The target was a biotin/lipoyl attachment domain-containing protein from Variovorax. Its binding site combined an acidic loop with a neighbouring surface of short strands and loops, where hydrophobic side chains lay beside exposed backbone groups.

Target sequence: MQDIALRTPQLAAWLAGTDIGLLELRTPEGTLRLGRQGDEIIELPDEEAEPELLVIHAPSVGVFLHSHPLAAAPLVRIGEHVEAGQTVGLLKIGPLLLPVTAPQAGIVDGVHAADGLAVGFGTPLVGVHPL

The binder was an antibody Fv with the starting sequence: VH: EVQLLESGGGLVQPGGSLRLSCAASGFTVSSFSMSWVRQAPGKGLEWVSSIFRSGGEIYYADSVKGRFTISRDNSKNTLYLQMNSLRAEDTAVYYCARPRVIRGRPLMGIGVWGQGTTVTVSS VL: QAVLTQPASLSASPGASASLTCTLRSGFRVDVYLIYWYQQKPGSPPQYLLRYNSDSDKQQGSGVPSRFSGSKDASANAGILLISGLQSEDEADYYCMIYQPMRHVFGGGTKLTVL

The predicted pose of the binder on its target:
């Protein structure tokens, strides 16, 4: 890290004298990216890591529902912010409607099971990216 | 720049094995969910397998379960697909793929594709 | 399991618009899913075009012209890729996808011909 950081001004000066648009150096200590923006050579940031995905699995056999039977709108949509404990779906077990809840706050990533799908324990139902 | 480069394709007889590699540059493979997607000649795209960033979740298409194994080697920054008991139906171009993150928000789908490596399963 | 149905082919004239549909199977409501679109030219890997959830939650791929846009038709249970001002380089195969980390689901693809 320290050797590559100390050489950044020299690499930028060299790159400025070329027609190269992007320089990427990979070392055991890290990655340096230098790119051309207008007449300047600038250091480009690394892309952020993908947020971890939490998959909410079916806690029991049942029929998965996207919405309450008396409502038209789905309980969640992809991209929606949810709070810990918020109901993101329902599991119908005979006459019983059991809420499927988010274990923590996050952004809904996906609804993996079809509305009305018969599911078993551990079936993936809803994905959430924690905050 | 973010790049994915597949290798290890070739001609193999039915029942044979191949291991595909996907060398990543511009990012660390352990920081993203990674996928394999294949395309048979003249056909559409078919998802094959994914390994989640969290390390513990691995999924396969029904057509390859029990025969294919996805893995990664973080020290080599490389994703693998071990393909065993190959069938003619496995003939395809195999792409390595990952999502992008834009302004702190995940793209959640495939945003980066490799160039592909060709697997031909024929007698 | 989700299934995405796309028409196999579509033709349109240069300068016109093309509307490519991606219909979700019953049980998978389009209003809950992000719809991803990919372009593939012969001999090349697919390229990400855009994703669409709603007008307030959409994303254009890097370098993708604004004449490519996404929408949803809830009554048809479909995602839509609109390409306006068609150019000859838009001739390609187009795939839709629903992101499901357990199972990524692609449509069968639409071959767009620009005549």
């Amino acid at each position: 890290m320290q050797d590559i950081a100390l050489r950044t001004p020299q690499l930028a000066a060299w790159l400025a004298g070329t027609d190269i648009g992007l320089l990427e150096l990979r070392t055991p200590e890290g990655t340096l990216r230098l790119g051309r923006q207008g007449d300047e050579i600038i250091e480009l940031p690394d892309e952020e890591a993908e947020p971890e995905l939490l998959v909410i699995h079916a806690p029991s056999v049942g029929v998965f529902l996207h919405s309450h039977p008396l409502a038209a709108a789905p309980l969640v949509r992809i991209g929606e912010h949810v709070e810990a404990g918020q109901t993101v779906g329902l599991l119908k077990i005979g006459p019983l409607l059991l809420p499927v809840t988010a274990p923590q706050a996050g952004i809904v990533d996906g609804v993996h099971a079809a509305d009305g799908l018969a599911v078993g324990f551990g079936t993936p139902l809803v994905g959430v990216h924690p905050l | 720049e973010v790049q994915l480069l597949e290798s290890g394709g070739g001609l193999v007889q039915p029942g044979g094995s191949l291991r595909l590699s996907c060398a990543a540059s511009g990012f660390t493979v352990s920081s993203f969910s990674m996928s394999w997607v294949r395309q048979a000649p003249g056909k559409g795209l078919e998802w094959v397998s994914s390994i989640f960033r969290s390390g513990g979740e691995i999924y396969y298409a029904d057509s390859v379960k029990g025969r294919f194994t996805i893995s990664r080697d973080n020290s080599k920054n490389t994703l693998y697909l071990q393909m065993n008991s190959l069938r003619a139906e496995d003939t395809a171009v195999y792409y390595c793929a990952r999502p992008r993150v834009i302004r702190g928000r995940p793209l959640m789908g495939i945003g980066v594709w490799g160039q592909g490596t060709t697997v031909t399963v024929s007698s | 399991q989700a299934v995405l149905t796309q028409p196999a082919s579509l033709s349109a004239s240069p300068g016109a618009s093309a509307s490519l549909t991606c219909t979700l199977r019953s049980g998978f409501r389009v209003d809950v899913y992000l719809i991803y679109w990919y372009q593939q030219k012969p001999g090349s890997p697919p390229q990400y075009l855009l994703r669409y959830n709603s007008d307030s939650d959409k994303q254009q791929g890097s370098g993708v012209p604004s004449r490519f846009s996404g929408s949803k038709d809830a009554s048809a249970n479909a995602g839509i890729l609109l390409i306006s001002g068609l150019q000859s380089e838009d001739e390609a195969d187009y795939y839709c996808m629903i992101y499901q980390p357990m199972r990524h689901v692609f449509g069968g693809g639409t071959k767009l011909t620009v005549l």

All structures were computed, so every effect on binding described here is a prediction and not a measurement. Binder residues carry the prefix H: (heavy chain) or L: (light chain), target residues carry none, and numbering is sequential along each chain.

In the starting model, the heavy chain held the acidic loop around Glu50 and reached Asp109 and His129 through CDR-H3. The light chain covered Pro74, Ile78 and the stretch from Val111 to Asp115. Each round modified the parent sequence, meaning the best design up to that point.

## Round 1: H:P106F

The first substitution examined was H:P106F, and predicted binding was essentially unaffected. The CDR-H3 proline had rested against Pro51 and His129. Phenylalanine kept both and reached Ile107, while H:Phe32 and H:Val101 lost their packing with Glu50. The gain and losses may have cancelled, and the substitution was not kept.

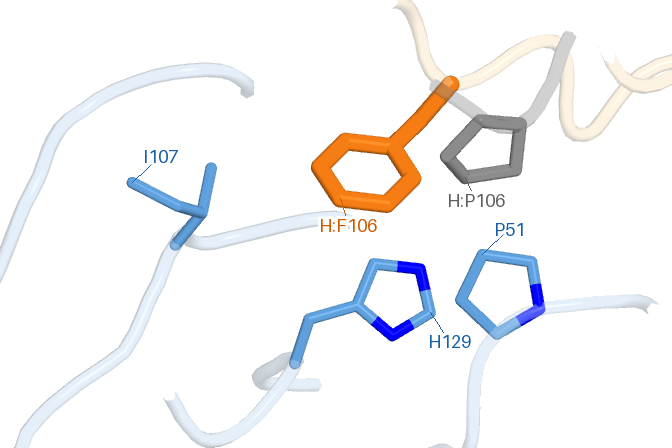
H:P106F beside Pro51, Ile107 and His129, with the old side chain in gray, the new one in orange and target residues in blue. Here and below, any dashes link polar atoms that lie close in one sampled model; only those that persist from model to model count as bonds in the text.

## Round 2: H:F32K/L:V32D

Benchmarked against the parent sequence, H:F32K/L:V32D ranked far lower for predicted binding. H:Phe32 had lain along Glu47, Ala49 and Glu50, while L:Val32 touched Pro74 and shared a backbone hydrogen bond with Ile78. The variant could not be placed reliably. Although lysine might seem suited to an acidic loop, both substitutions put charge where nonpolar groups had packed, probably at a cost in desolvation.

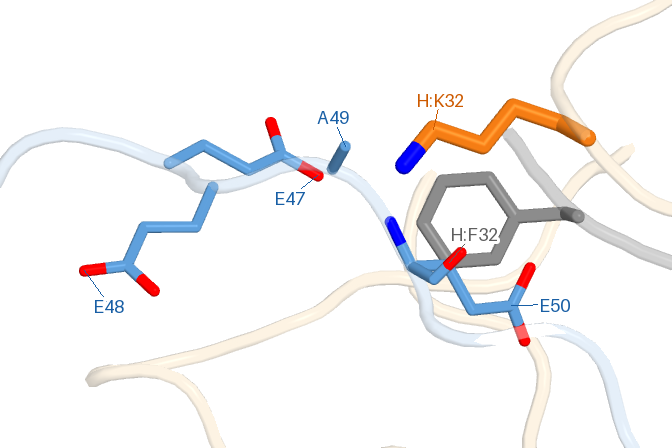
H:F32K with the target loop from Glu47 to Glu50.

## Round 3: L:Y33F/L:P101S

The L:Y33F/L:P101S mutant was expected to bind less avidly than the parent sequence. In CDR-L1, L:Tyr33 had contacted Ile78 and Val111 and hydrogen-bonded to the Val111 backbone; in CDR-L3, L:Pro101 had met Leu53 and His112. Loss of the tyrosine hydroxyl or of the proline ring could have been responsible, but no dependable pose emerged to test either idea.

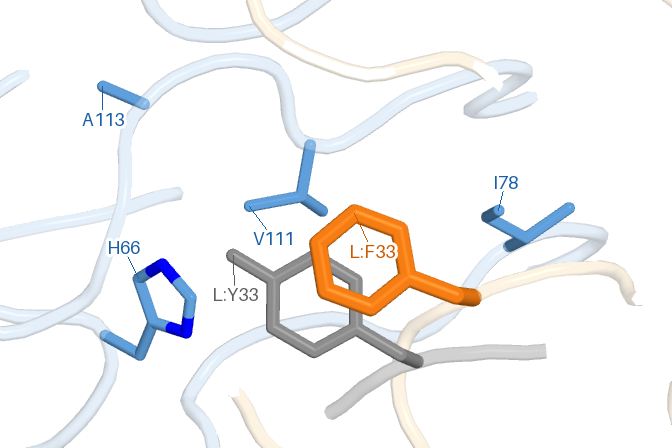
L:Y33F among His66, Ile78, Val111 and Ala113.

## Round 4: H:F32Y/H:E57D

The predicted effect of H:F32Y/H:E57D on binding was a reduction. The first substitution added a hydroxyl to the ring lying against the acidic loop, and the second shortened a CDR-H2 side chain that only grazed Val55 and His57. Both were conservative, yet the binding mode became uncertain, and the contacts did not show why.

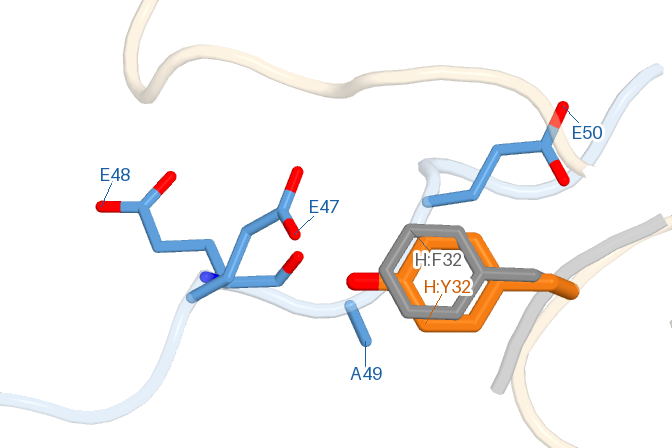
H:F32Y alongside Glu47, Glu48, Ala49 and Glu50.

## Round 5: H:F52Y/L:P101G

This round examined H:F52Y/L:P101G, which enhanced predicted binding. In CDR-H2, tyrosine kept the phenylalanine's contact with Leu53 and added Pro51. L:Gly101 gave up the proline's packing with Leu53 and His112, only brushing Val111 and His112. The pose shifted, H:Leu107 replaced H:Met108 against Asp109, and H:Phe32 and H:Val101 withdrew from Glu50.

A more flexible CDR-L3 may have let the binder settle differently, although neither substitution could be credited alone. The pair was carried forward as the new parent sequence.

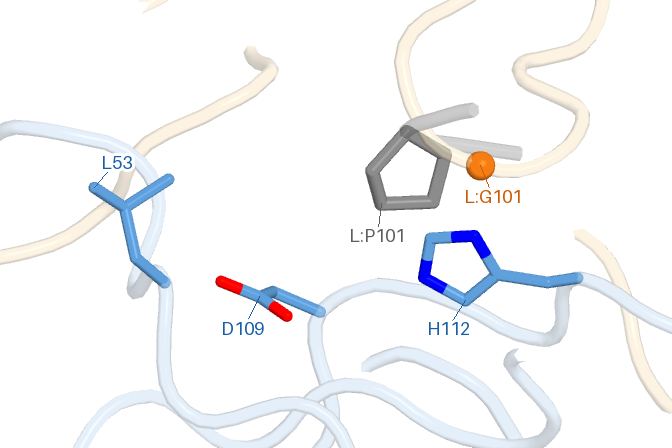
L:P101G near Leu53, Asp109 and His112.

## Round 6: H:R53S/L:V32G

Set against the new parent sequence, H:R53S/L:V32G ranked far lower for computed binding. H:Arg53 had formed salt bridges with Glu47 and Glu50 and a hydrogen bond to the Glu48 backbone, and serine offered neither its charge nor its reach. Glycine removed the L:Val32 side chain that had fitted against Pro74 and Val111, and may have loosened the backbone that bonded to Ile78. Modelling yielded no trustworthy complex.

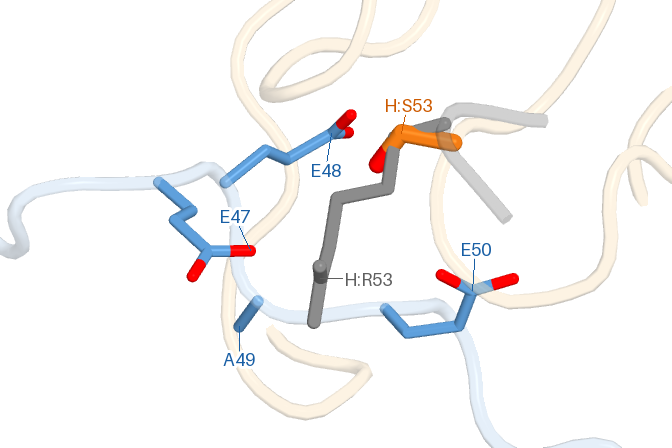
H:R53S with the acidic residues Glu47, Glu48 and Glu50.

## Round 7: H:R103L/L:G27F

The H:R103L/L:G27F mutant was predicted to bind less tightly than the parent sequence. Neither H:Arg103 nor its replacement made a lasting contact, though the lost positive charge could have mattered near an acidic surface. L:Gly27 had shared a backbone hydrogen bond with Asp115, whereas phenylalanine merely skimmed Ala114 and Asp115. That bond may have depended on a conformation or close approach that glycine allowed.

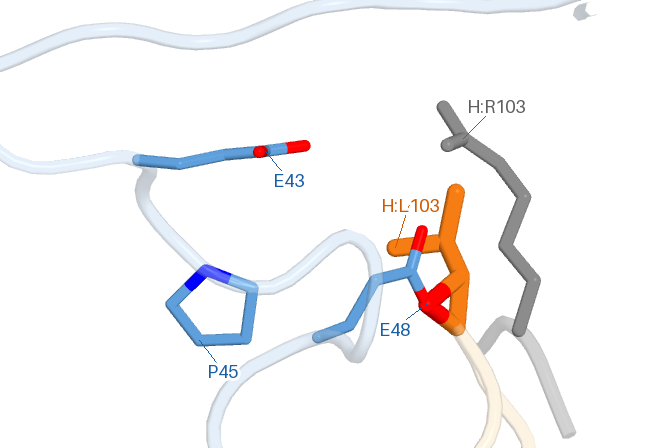
H:R103L with Glu43, Pro45 and Glu48.

## Round 8: L:L34V

Judged against the parent sequence, the effect of L:L34V was a large improvement in predicted binding. Leucine and valine both contacted Ile78 from CDR-L1, but the pose changed. H:Val101 and H:Met108 now met Glu50 and H:Pro106 reached Ile107, while H:Leu107 left Asp109 and L:Arg29 lost a hydrogen bond to Ser67.

The shorter side chain probably preserved the hydrophobic contact while letting the whole Fv seat more favourably. This variant became the parent sequence.

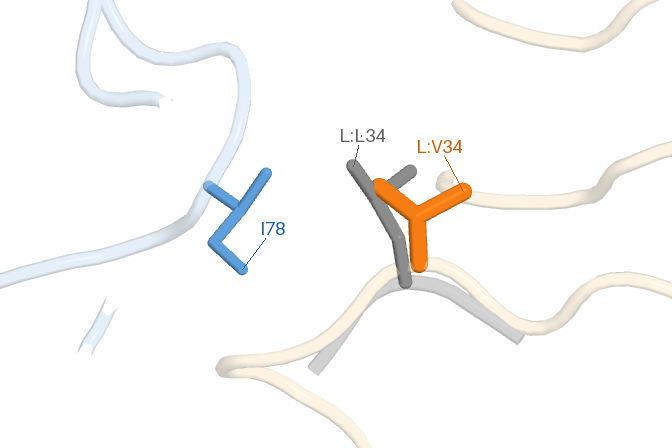
L:L34V next to Ile78.

## Round 9: H:Y52F/L:G101S

When H:Y52F/L:G101S was examined, predicted binding was diminished. In the parent pose, H:Tyr52 now hydrogen-bonded to the backbone of Pro51 and Leu53; phenylalanine kept only a faint contact with Leu53. L:Ser101 gained hydrogen bonds to His112 through its backbone, and the pose moved, drawing H:Pro106 off Ile107 and H:Met108 off Glu50. The pattern suggested a useful role for the tyrosine hydroxyl without isolating it.

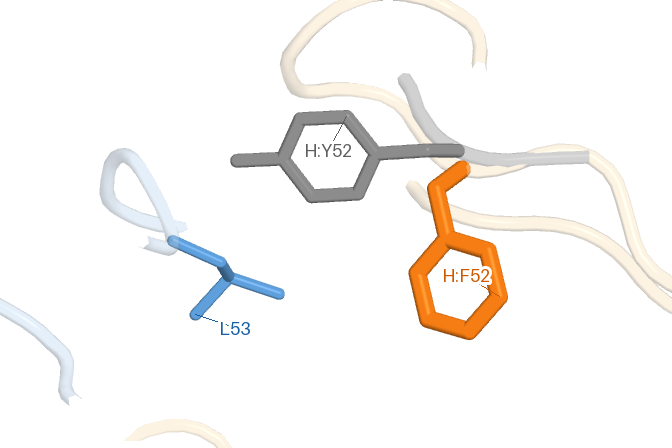
H:Y52F next to Leu53.

## Round 10: H:F32L/L:D31Y

Compared with the parent sequence, H:F32L/L:D31Y ranked far lower for modelled binding. H:Phe32 had leaned on Glu47, and L:Asp31 on Pro74. Leucine lacked the flat aromatic face, and tyrosine may have been too bulky beside Pro74, but without a well-defined pose both explanations remained tentative.

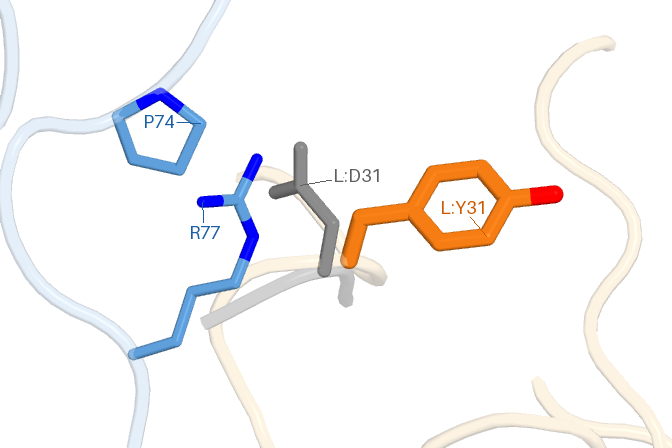
L:D31Y near Pro74 and Arg77.

## Round 11: H:G26D/L:N53K

The H:G26D/L:N53K mutant was expected to bind far less avidly than the parent sequence. H:Gly26 had made only glancing contact with Leu22 and Arg33, while L:Asn53 in CDR-L2 hydrogen-bonded to the Ile78 backbone. No credible arrangement was found for the variant. A long, charged lysine would probably struggle to reproduce the short amide's bond, and aspartate may have strained CDR-H1.

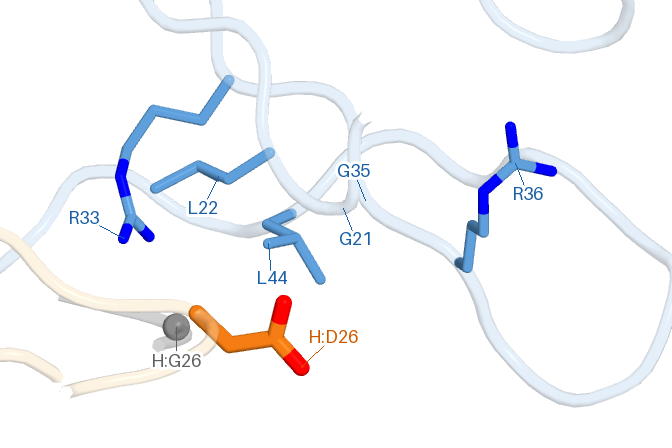
H:G26D with surrounding target residues including Leu22, Arg33 and Arg36.

## Round 12: L:Y33S

The computed effect of L:Y33S on binding was a large reduction. Tyrosine had spanned Ile78 and Val111 and bonded to the Val111 backbone, whereas serine scarcely reached Ile78. The binder shifted, and H:Tyr52 lost its hydrogen bonds to the target backbone; new contacts with Pro51, Ser67 and Asp109 did not compensate. This single substitution indicated that a hydroxyl was insufficient without the ring to position it and cover the hydrophobic patch.

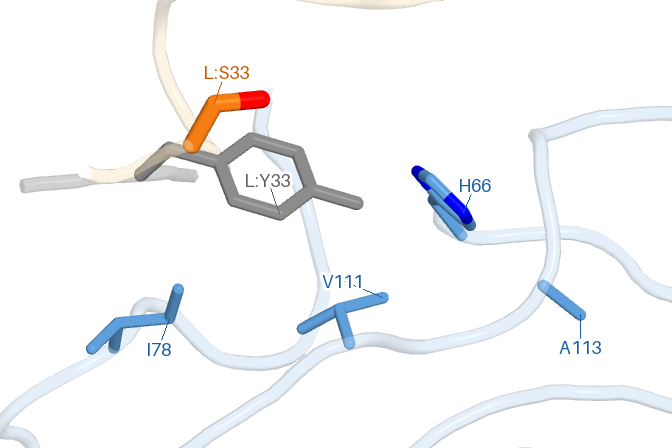
L:Y33S among His66, Ile78, Val111 and Ala113.

## Round 13: H:Y59I/H:R105K

Here H:Y59I/H:R105K was examined, and predicted binding was greatly diminished. H:Tyr59 had lightly touched His112 and Pro124, while H:Arg105 and both replacements had no persistent target partner. Elsewhere, H:Phe32 left Glu47 and H:Tyr52 lost its bond to Pro51. The direct contacts did not explain so large an effect, which may have arisen through altered loop conformations.

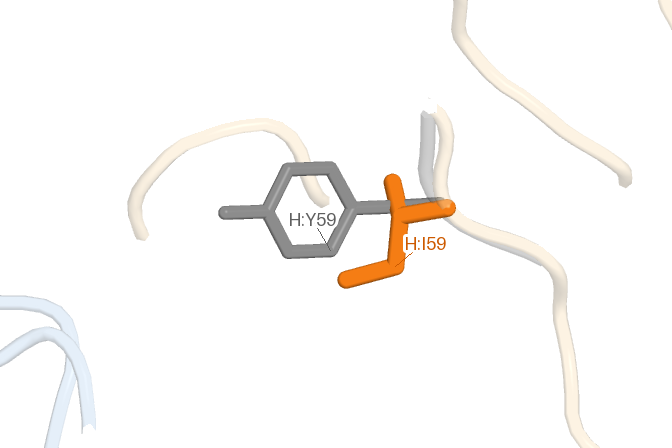
H:Y59I, with no target residue close enough to be drawn.

## Round 14: H:S33V/L:R29Y

Benchmarked against the parent sequence, H:S33V/L:R29Y ranked far lower for predicted binding. H:Ser33 had hydrogen-bonded to Glu50 through both backbone and side chain; valine, lacking a hydroxyl, made no stable contact. L:Arg29 had bonded to the Ala72 backbone and lain against Pro74, whereas tyrosine engaged Asp115 instead. As the pose moved, H:Phe32 lost Glu47 and H:Tyr52 lost its hydrogen bonds, suggesting a wider loosening of the hold on the acidic loop.

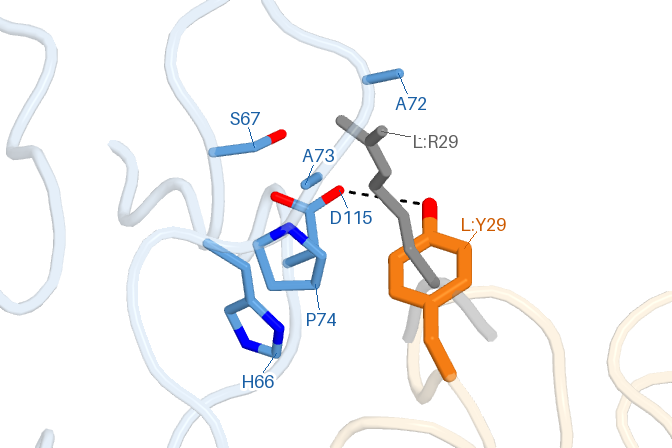
L:R29Y with target residues including Ala72, Pro74 and Asp115.

## Round 15: L:V34F

The L:V34F mutant was predicted to bind far more weakly than the parent sequence. Valine had fitted against Ile78, and with phenylalanine the complex could not be modelled with confidence. Valine thus outranked both larger residues tried here, which suggested that space beside Ile78 was limited and that extra hydrophobic bulk obstructed the fit.

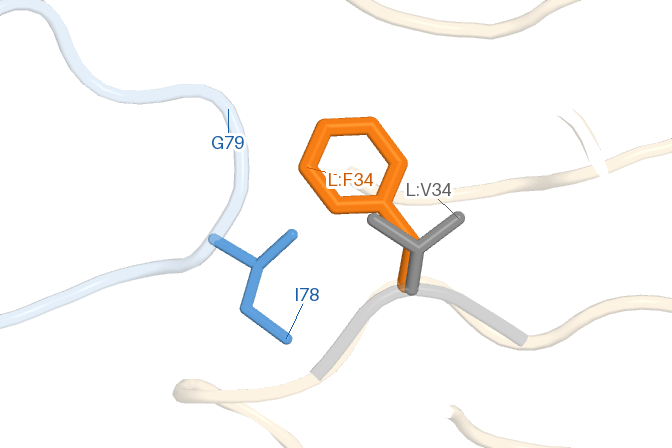
L:V34F beside Ile78 and Gly79.

## Round 16: H:R53N/L:Q100W

Relative to the parent sequence, the modelled effect of H:R53N/L:Q100W was a reduction in binding. Asparagine retained the contacts of H:Arg53 with Glu50 but lost the salt bridge that, in this parent, went to Glu52. Tryptophan reproduced the packing and backbone bond that L:Gln100 made with His112. H:Phe32 gained packing and H:Ser54 bonded to the Leu53 backbone, but H:Tyr52 lost its hydrogen bonds. The missing charge pair was one plausible contributor.

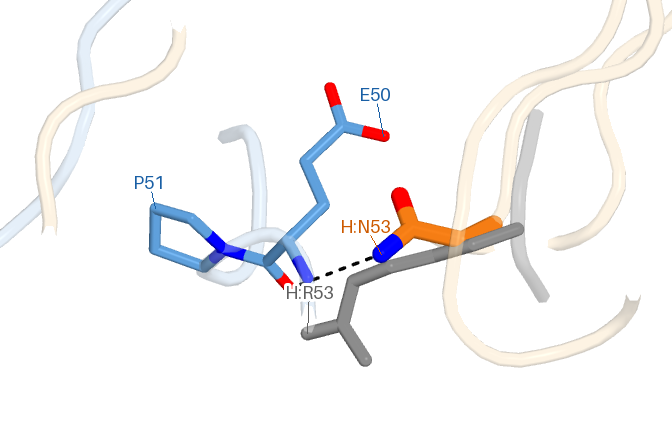
H:R53N beside Glu50 and Pro51.

## Round 17: H:P106G/L:Q100H

This round examined H:P106G/L:Q100H, which diminished predicted binding. H:Pro106 had nestled against Ile107, Asp109 and His129, whereas glycine only brushed Asp109. L:His100 extended the glutamine's contact with His112 to Ala113, Ala114 and the Val111 backbone. However, L:Tyr33 left Ile78 and H:Tyr52 again lost its hydrogen bonds, so the local gains were apparently outweighed.

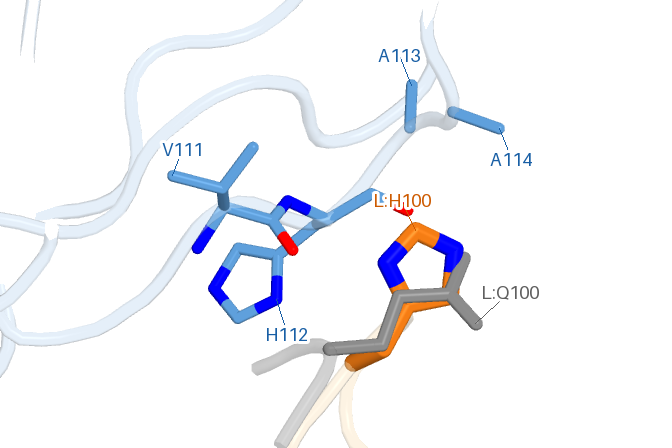
L:Q100H along Val111, His112, Ala113 and Ala114.

## The resulting design and its interface

The best design overall was that of round 8, carrying H:F52Y/L:L34V/L:P101G. It ranked far above the start for predicted binding, and its interface was modelled with moderate confidence.

Final sequence: VH: EVQLLESGGGLVQPGGSLRLSCAASGFTVSSFSMSWVRQAPGKGLEWVSSIYRSGGEIYYADSVKGRFTISRDNSKNTLYLQMNSLRAEDTAVYYCARPRVIRGRPLMGIGVWGQGTTVTVSS VL: QAVLTQPASLSASPGASASLTCTLRSGFRVDVYVIYWYQQKPGSPPQYLLRYNSDSDKQQGSGVPSRFSGSKDASANAGILLISGLQSEDEADYYCMIYQGMRHVFGGGTKLTVL

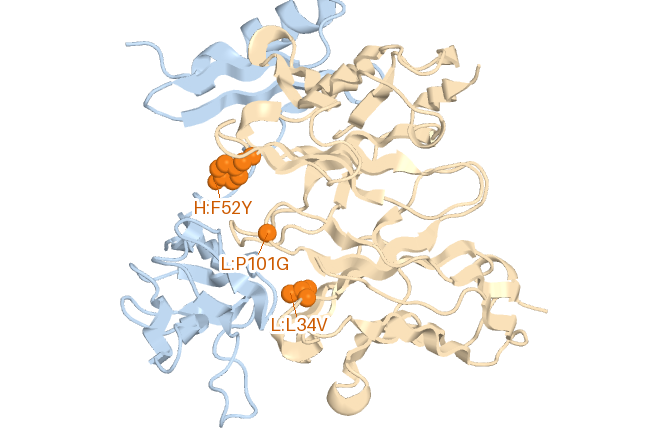
The final complex, with the target in pale blue, the binder in pale orange and side chains that differ from the start as orange spheres.

At the hydrophobic patch of Ile78 and Val111, the predictions favoured a hydrogen-bonding aromatic, L:Tyr33, beside a compact aliphatic residue, L:Val34. These preferences were the clearest because single substitutions supported them. Around them, L:Gly27, L:Arg29, L:Val32, L:Asn53 and L:Gln100 bonded to exposed target backbone.

Along the acidic loop, paired substitutions pointed less firmly to an aromatic ring at H:Phe32, a small hydrogen-bond donor at H:Ser33, a positive charge at H:Arg53, and a phenolic hydroxyl at H:Tyr52 together with L:Gly101. Against Ile107 and His129, H:Pro106 supplied nonpolar surface, a role phenylalanine filled about equally well in the starting design.

The predictions disfavoured enlarging L:Val34 or truncating L:Tyr33. They also went against variants that put charge into nonpolar contacts, removed the polar partners of the target's glutamates, or gained local contacts at the expense of established hydrogen bonds to its backbone.